User: The target is an HTH marR-type domain-containing protein from a Thermoprotei archaeon.

Target sequence: MCLEDEEFMVLYAIFKTPSISVNQLYRRLRGRISKVKMIEVLKKLTEAGLVKRVRDPRHKQRIMLFLKDDVQRLARSIVEKTRETAKNSIVERADSLLRKYLIVASKISDPIVRDFLKRLVLAEIAEFLNTNNGLR

Starting antibody Fv, with heavy (HC) and light (LC) chains each numbered sequentially: VH: QVQLVQSGAEVKKPGESLKISCKGSGYTSEYELTGWVRQKPGKGLEWVGIILPTLGAARYSPSFQGLVTFSADKSSSTAYLQWSSLQASDTAIYYCARFDALTPRVPFEVWGQGTTVTVSS VL: QSVLTQPPSASGTPGQRVTISCSGGSSNIGSSSVNWYQQLPATAPKLLIYNNNKRPSGVSDRFSGSKSGTSASLAISGLQSVDEADYFCAADDDSDDPILFGGGTKLTVL

Predicted starting complex, target first:
Amino acid sequence: MCLEDEEFMVLYAIFKTPSISVNQLYRRLRGRISKVKMIEVLKKLTEAGLVKRVRDPRHKQRIMLFLKDDVQRLARSIVEKTRETAKNSIVERADSLLRKYLIVASKISDPIVRDFLKRLVLAEIAEFLNTNNGLR
Amino acid sequence: QVQLVQSGAEVKKPGESLKISCKGSGYTSEYELTGWVRQKPGKGLEWVGIILPTLGAARYSPSFQGLVTFSADKSSSTAYLQWSSLQASDTAIYYCARFDALTPRVPFEVWGQGTTVTVSS
Amino acid sequence: QSVLTQPPSASGTPGQRVTISCSGGSSNIGSSSVNWYQQLPATAPKLLIYNNNKRPSGVSDRFSGSKSGTSASLAISGLQSVDEADYFCAADDDSDDPILFGGGTKLTVL
Repeated sequence: MCLEDEEFMVLYAIFKTPSISVNQLYRRLRGRISKVKMIEVLKKLTEAGLVKRVRDPRHKQRIMLFLKDDVQRLARSIVEKTRETAKNSIVERADSLLRKYLIVASKISDPIVRDFLKRLVLAEIAEFLNTNNGLR
Repeated sequence: QVQLVQSGAEVKKPGESLKISCKGSGYTSEYELTGWVRQKPGKGLEWVGIILPTLGAARYSPSFQGLVTFSADKSSSTAYLQWSSLQASDTAIYYCARFDALTPRVPFEVWGQGTTVTVSS
Repeated sequence: QSVLTQPPSASGTPGQRVTISCSGGSSNIGSSSVNWYQQLPATAPKLLIYNNNKRPSGVSDRFSGSKSGTSASLAISGLQSVDEADYFCAADDDSDDPILFGGGTKLTVL
């Protein structure tokens, strides 16, 4: 089973900003996903155990969103440590991201988590290529 | 076994546009990067840039930024290099090369045969 | 603007050992792996050495590479007439260029 595009967009946004509220998530993704579809996706991902919904005890109407702890940790280990060691070299950064992904993925039986991490790696490579095209 | 086949030689005049191709055969990975290299007559190799065909993300050498455009068609395993307005200084052989880190770490092991571009008035 | 520096030519006689140097800086050779390419007349470049000193399958063990600081070296032992070609070093750069090449060394076998 593979992630739909909307499912990846939601997981990735929560990865980038742990504790993001449902309203903040919609504001980030509007124009790419309808509010109805986003809520449907959140429900599916929560039922699958990939997203945790935590009610803010100080603001009872606020729902904070987190990835499953181990998924967040695995994604961070691929992305953040590679960024610290692979400065501006495209080849070395892509190699480091892909090698870390391959090691991590070989230990994961959940095909949805593997698909998320794969798409995360692609998104990180694309971001690096585009960010370093200078001012143009 | 992967092979890269490039489009045939081109003879053009200054100001004309041109699009050349680099077609891969065999299995194509989602992580494949395609690089482009220029070699002017009697000169060395110059890096033009690199593209991730899966997402269309590209990075150009500063010398080529704004002068060329990379594109790709994943369904046909083809990468493209194009000019909107050729100049005589674009006369060269253009090579494509492939990097796929999902296999053993051998960067740019596979090269196309080259496309000769001649721009003269 | 930075370019990897190679001698424009080198020569040797059959059976001898020849070395080709490649000089760069801290932003390229000093911080990333060096590759070497062989280009026979009228052909595409062929990867000869990668990751400083590794040979792809099918490349003779007469070819060896090394790196020290901001310089790299390609060595060819037991020189043969078929080794007559252009040789290019390459390295990633932490500038806007993804890869730098050396200017190339034309090797002549006397």

All structures and outcomes here are computed predictions, not laboratory measurements.

The first variant has methionine in place of HC Leu55, glutamine in place of LC Asp97 and threonine in place of LC Pro98. Leu55 rests on target Leu122, Pro98 grazes target Ile90, and Asp97 has no lasting contact. What happens?

Model: It is predicted to bind more tightly and becomes the incumbent. Met55 spans target Leu122 and Ala126. Gln97 hydrogen-bonds to the target's Asn88 backbone and meets Phe128 and Asn132, while Thr98 makes no lasting contact. The longer side chains may help, though no replacement can be credited alone.

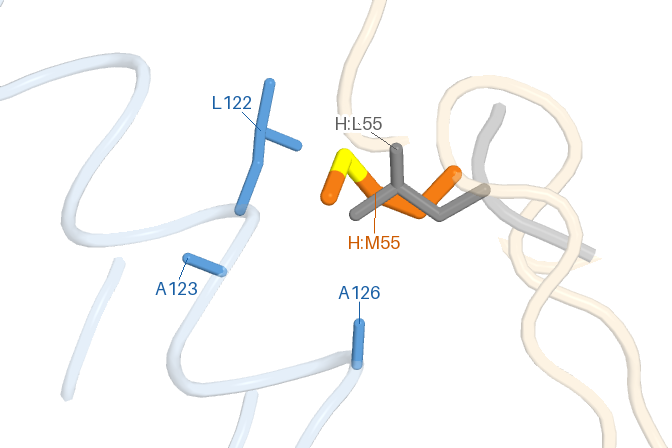
Methionine in place of HC Leu55 near target Leu122, Ala123 and Ala126, with the old side chain gray, the new orange and the target blue. Here and below, any dashes link polar atoms that lie close in one sampled model; the text counts only contacts that most of the models share.

User: What about leucine in place of HC Ala101, glycine in place of LC Asp94 and asparagine in place of LC Gln97? Ala101 touches target Leu98, Asp94 touches target Asn88 and Ser89, and Gln97 has the contacts just described.

Model: Predicted binding is about the same, so the incumbent stays. The pose shifts, Leu101 adds target Ala94, and Gly94 makes a backbone hydrogen bond to target Asn88. The shorter Asn97 only brushes the target, so gains and losses may cancel.

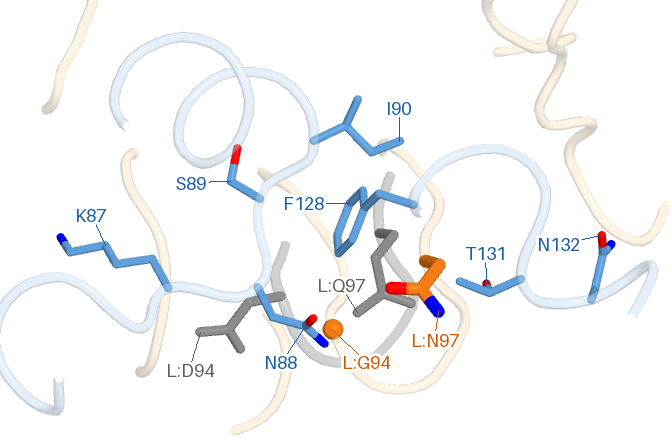
Asparagine in place of LC Gln97 and glycine in place of LC Asp94, near target Asn88, Ser89 and Phe128.

User: Consider tyrosine in place of HC Leu52, lysine in place of HC Ala58 and tyrosine in place of HC Phe99. Leu52 sits against target Leu122 and Ile125. Ala58 skims target Leu129, Asn130 and Arg136, and Phe99 skims target Val91 and Ala94.

Model: This variant is predicted to bind far more weakly, and its placement is too uncertain to read contacts from. All the replacements add bulk, so crowding is plausible.

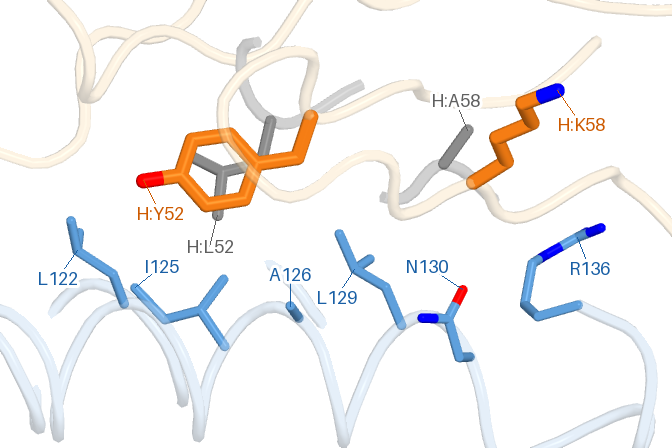
Tyrosine in place of HC Leu52 and lysine in place of HC Ala58, near target Ile125, Leu129 and Arg136.

User: And leucine in place of HC Ala101, the neighbor of target Leu98, by itself?

Model: Alone, it is predicted to bind more tightly, giving a new incumbent. Leu101 settles against target Ala94 instead, HC Arg105 gains a salt bridge to target Glu92, and LC Ser31 reaches target Lys87. Leucine probably fills space beside the small alanine. The earlier LC replacements at 94 and 97 seem, together, to have offset this benefit.

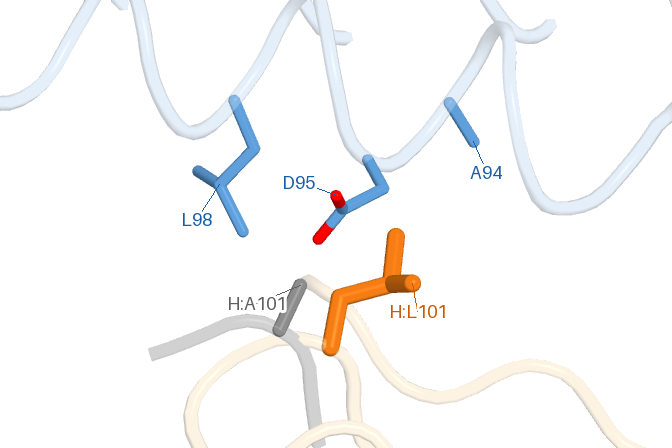
Leucine in place of HC Ala101, near target Ala94, Asp95 and Leu98.

User: Take phenylalanine in place of HC Tyr31, alanine in place of HC Leu52 and serine in place of HC Arg105. On the target, Tyr31 covers Leu98 and Leu122, Leu52 meets Ile125, and Arg105 pairs with Glu92 and Asp95.

Model: The variant is predicted to bind more weakly. Phe31 keeps the ring's contacts and adds target Lys118, but Ala52 leaves target Ile125 and Ser105 forms no salt bridges. Lost hydrophobic packing and charge pairing are the likely costs.

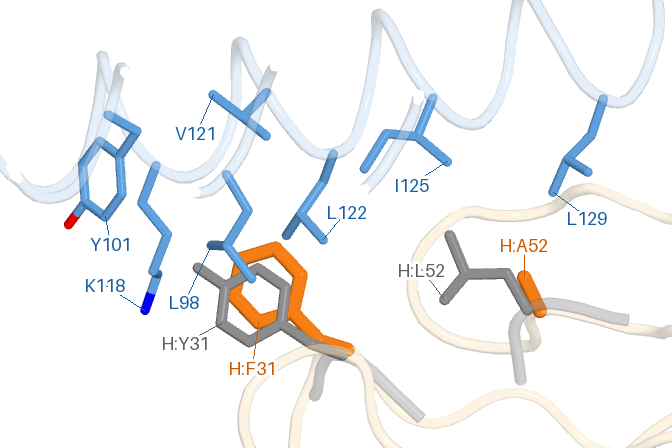
Phenylalanine in place of HC Tyr31 and alanine in place of HC Leu52, near target Leu98, Leu122 and Ile125.

User: How about isoleucine in place of HC Met55, leucine in place of HC Ala57 and phenylalanine in place of LC Ile99? Met55 lies along target Leu122, Ala123 and Ala126, Ala57 meets target Ala126 and Leu129, and Ile99 has no stable contact.

Model: Much weaker binding is predicted, and no reliable complex emerges. Branched side chains may fit poorly against this close-lying helix, though the LC replacement could also be responsible.

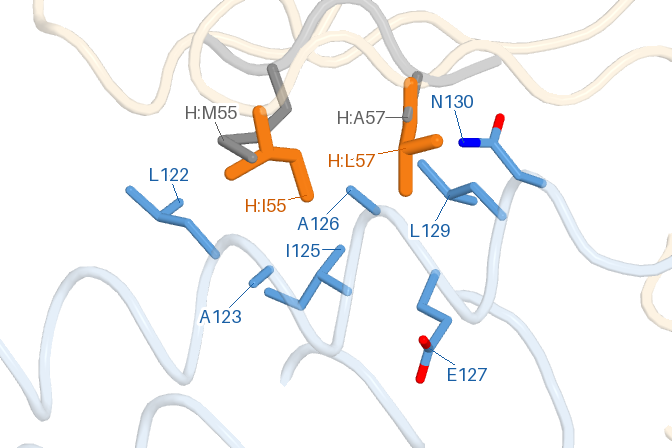
Isoleucine in place of HC Met55 and leucine in place of HC Ala57, overlaid on the incumbent's pose near target Leu122, Ala126 and Leu129.

User: Next is leucine in place of HC Tyr31, histidine in place of HC Arg59 and tryptophan in place of HC Leu101. On the target, Tyr31 touches Leu98 and Leu122, Arg59 touches Leu129 and hydrogen-bonds to the Thr131 backbone, and Leu101 touches Ala94.

Model: It is expected to bind more weakly. Leu31 adds target Tyr101, His59 bonds to the target's Asn132 backbone instead, and Trp101 moves to target Leu98. HC Trp47 loses target Ile90, and HC Arg105 loses its bridge to target Glu92, so the new contacts may come at the expense of the surrounding fit.

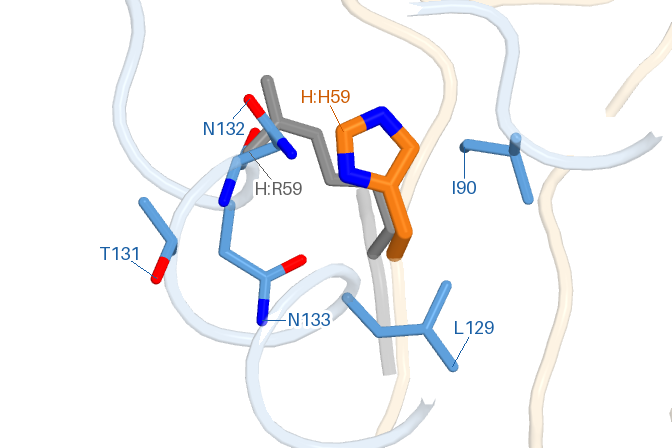
Histidine in place of HC Arg59, near target Ile90, Leu129, Thr131 and Asn132.

User: What of serine in place of HC Leu101, aspartate in place of LC Ser31 and lysine in place of LC Asp92? Leu101 meets target Ala94, Ser31 meets target Lys87, and Asp92 hydrogen-bonds to target Ser89 and the Val91 backbone.

Model: This one is predicted to bind far more weakly, with no trustworthy pose. Lysine cannot accept hydrogen bonds as aspartate does, and serine gives up leucine's nonpolar bulk. Either could matter.

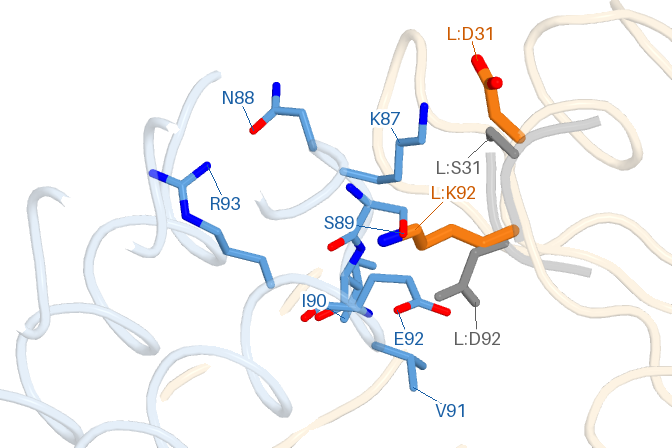
Lysine in place of LC Asp92 and aspartate in place of LC Ser31, overlaid on the incumbent's pose near target Lys87, Ser89 and Val91.

User: Suppose we have histidine in place of HC Tyr31, glutamate in place of HC Leu102 and tyrosine in place of LC Ser32. Tyr31 covers target Leu98 and Leu122, Leu102 grazes that same Leu98, and Ser32 grazes target Glu92.

Model: Predicted binding is much weaker, even though Glu102 forms a salt bridge with target Lys118 and Tyr32 lies against target Lys87, Ser89 and Glu92. His31 loses target Leu98, and HC Arg105 loses its bridge to target Glu92. Polar groups probably suit the patch around the target's Leu98 poorly.

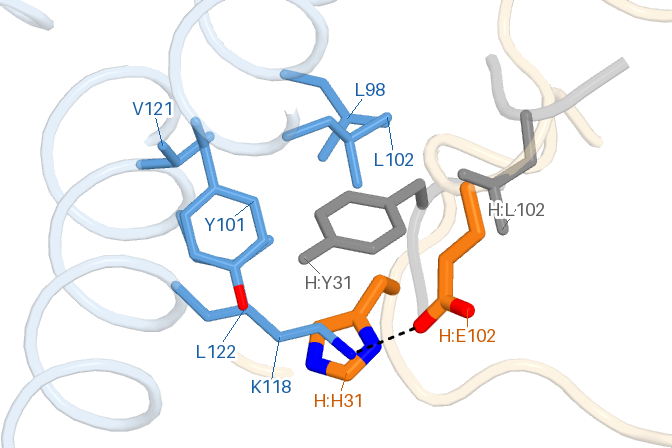
Histidine in place of HC Tyr31 and glutamate in place of HC Leu102, near target Leu98, Lys118 and Leu122.

User: What does isoleucine in place of HC Leu52, which rests on target Ile125, do alone?

Model: It is predicted to bind more weakly. Ile52 touches target Leu122, Ile125, Ala126 and Leu129, so the contacts do not explain the loss. Branching nearer the backbone may strain the loop.

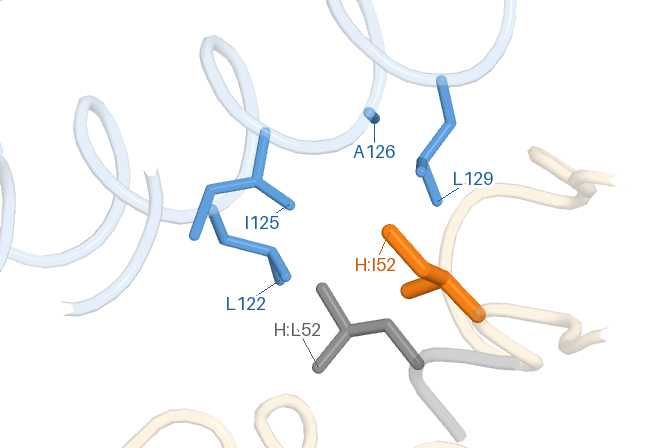
Isoleucine in place of HC Leu52, near target Leu122, Ile125, Ala126 and Leu129.

User: Now take phenylalanine in place of HC Tyr31, leucine in place of HC Pro107 and serine in place of LC Asp94. Tyr31 touches target Leu98 and Leu122, Pro107 has no lasting contact, and Asp94 touches target Asn88 and Ser89.

Model: The variant is predicted to bind more tightly and takes over as incumbent. Phe31 adds target Lys118, Leu107 brushes target Val91, and Ser94 keeps the aspartate's contacts. LC Asp92 gains a hydrogen bond to the target's Glu92 backbone. A ring without a hydroxyl may suit the leucine patch, but phenylalanine also appeared in a weaker variant, and its share is unknown.

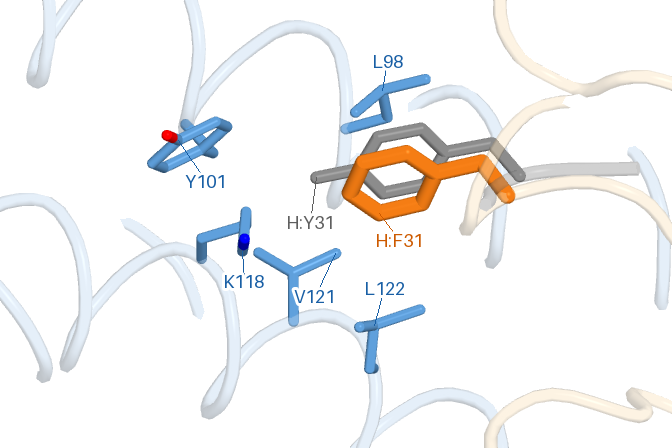
Phenylalanine in place of HC Tyr31, near target Leu98, Lys118 and Leu122.

User: How do leucine in place of HC Phe99, threonine in place of LC Asp92 and serine in place of LC Thr98 fare? On the target, Phe99 meets Val91, Asp92 hydrogen-bonds to Ser89 and the backbone of Val91 and Glu92, and Thr98 grazes Ile90.

Model: Together they are predicted to bind more weakly. Thr92 keeps the bond to target Ser89 but loses those to the backbone, Leu99 hardly reaches target Val91, and Ser98 has no steady contact. A carboxylate probably serves the backbone amides at the start of this target helix better than a hydroxyl does.

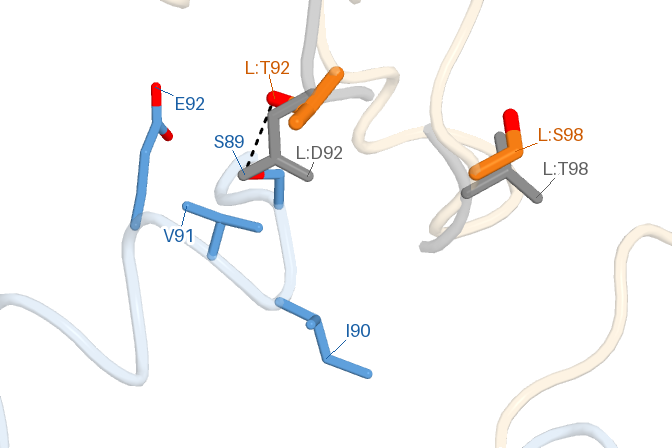
Threonine in place of LC Asp92 and serine in place of LC Thr98, near target Ser89, Ile90, Val91 and Glu92.

User: Consider valine in place of HC Arg59, lysine in place of HC Arg105 and histidine in place of LC Asp93. On the target, Arg59 touches Ile90 and Leu129 and bonds to the Thr131 backbone, Arg105 bridges Glu92 and Asp95, and Asp93 skims Asn88 and Ser89.

Model: A large drop in affinity is predicted. Val59 retains only target Leu129, Lys105 keeps its salt bridge to target Glu92 but not Asp95, and His93 stays peripheral. Arginine's reach and broad hydrogen-bonding tip may matter at both HC sites.

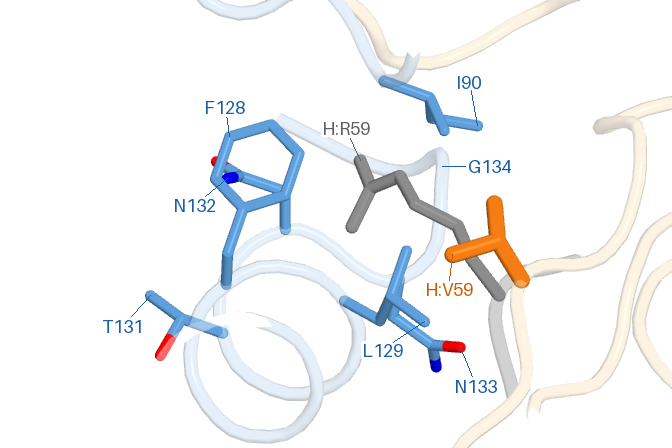
Valine in place of HC Arg59, near target Ile90, Leu129 and Thr131.

User: And leucine in place of HC Ile50, tyrosine in place of HC Thr54 and arginine in place of LC Asp92? Ile50 grazes target Ile90 and Leu129, Thr54 grazes target Leu122, and Asp92 hydrogen-bonds to target Ser89, Val91 and Glu92.

Model: That combination is expected to bind more weakly. Tyr54 leans on target Leu122 and Leu50 remains marginal. Arg92 touches target Val91 without the hydrogen bonds, and HC Arg105 loses its salt bridges. Those polar losses probably outweigh the added packing.

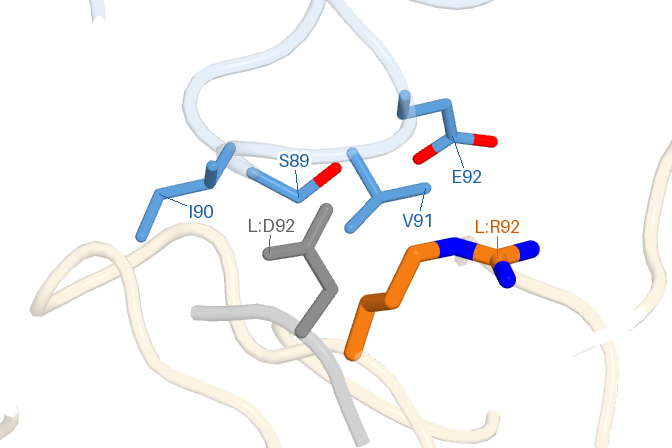
Arginine in place of LC Asp92, near target Ser89, Val91 and Glu92.

User: What about arginine in place of HC Ala57, lysine in place of HC Arg59 and glutamate in place of LC Asp92? On the target, Ala57 meets Ala126 and Leu129, Arg59 meets Ile90, Leu129 and Thr131, and Asp92 bonds to Ser89, Val91 and Glu92.

Model: It is predicted to bind more weakly. Arg57 adds target Asn130, but Lys59 and HC Trp47 lose target Ile90. LC Glu92 bonds to the target backbone at Ile90 and Val91 rather than Val91 and Glu92. With the charges at 59 and 92 conserved, length and shape may be what counts.

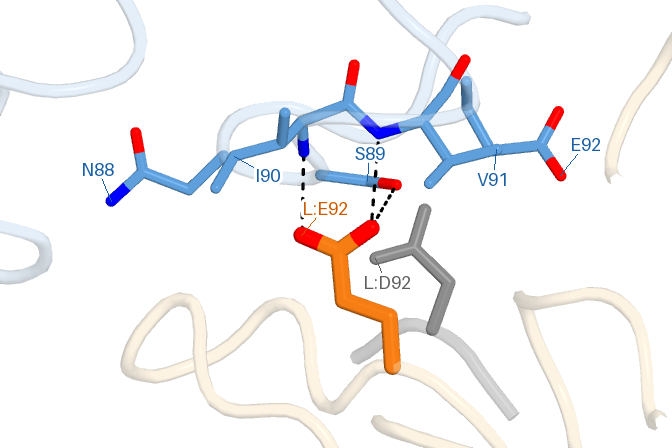
Glutamate in place of LC Asp92, near target Ser89, Ile90, Val91 and Glu92.

User: Take tyrosine in place of HC Phe31, valine in place of HC Met55 and phenylalanine in place of LC Asp93. On the target, Phe31 touches Leu98, Lys118 and Leu122, Met55 touches Leu122, Ala123 and Ala126, and Asp93 skims Asn88 and Ser89.

Model: The variant is predicted to bind far more weakly. Tyr31 loses target Lys118, Val55 loses target Ala123, and Phe93 presses on target Ile90 and Val91. HC Trp47 and HC Leu52 lose target Ile90 and Ile125 respectively. Earlier incumbents tolerated Tyr31, so the short valine or the intruding phenylalanine seems the likelier cause.

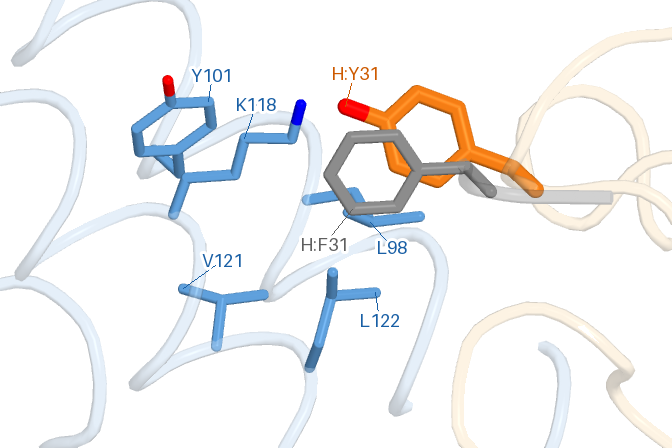
Tyrosine in place of HC Phe31, near target Leu98, Lys118 and Leu122.

User: Which design comes out best overall?

Model: The incumbent with HC Phe31, Met55, Leu101 and Leu107 and LC Ser94, Gln97 and Thr98. It is predicted to bind far more tightly than the start, with a confidently modelled interface.

Final sequence: VH: QVQLVQSGAEVKKPGESLKISCKGSGYTSEFELTGWVRQKPGKGLEWVGIILPTMGAARYSPSFQGLVTFSADKSSSTAYLQWSSLQASDTAIYYCARFDLLTPRVLFEVWGQGTTVTVSS VL: QSVLTQPPSASGTPGQRVTISCSGGSSNIGSSSVNWYQQLPATAPKLLIYNNNKRPSGVSDRFSGSKSGTSASLAISGLQSVDEADYFCAADDSSDQTILFGGGTKLTVL

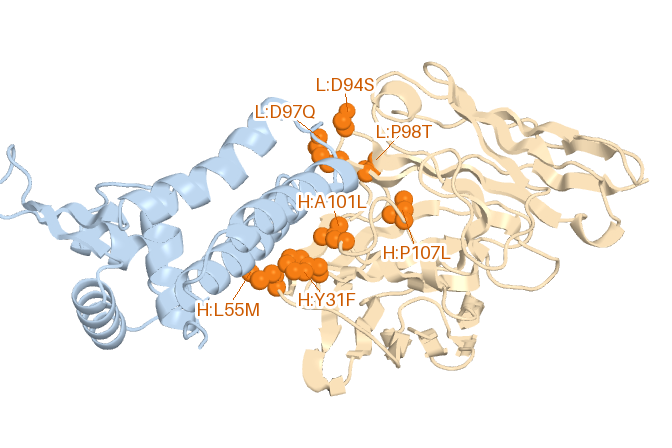
The final complex, with the target pale blue, the binder pale orange and side chains that differ from the start as orange spheres.

User: What does this target want from a binder?

Model: The predictions favor well-fitted nonpolar side chains on its helices: HC Phe31 over target Leu98 and Leu122, HC Leu52 on target Ile125, flexible HC Met55 and small HC Ala57 around target Ala126, HC Phe99 on target Val91, and HC Leu101 on target Ala94. HC Trp47 and Arg59 cover target Ile90.

The favored polar partners are LC Asp92 for target Ser89 and the backbone just after it, HC Arg105 for target Glu92 and Asp95, and HC Glu30 for target Lys118. HC Arg59 and LC Gln97 reach the target backbone at Thr131 and Asn88 respectively.

The predictions argue against replacing LC Asp92 or either arginine, putting polar groups beside target Leu98, and using beta-branched residues at HC 52 or 55. Only the preferences for leucine over alanine at HC 101 and over isoleucine at HC 52 rest on single replacements; the rest are inferred from combinations and contacts. Extra contacts alone do not ensure tighter predicted binding.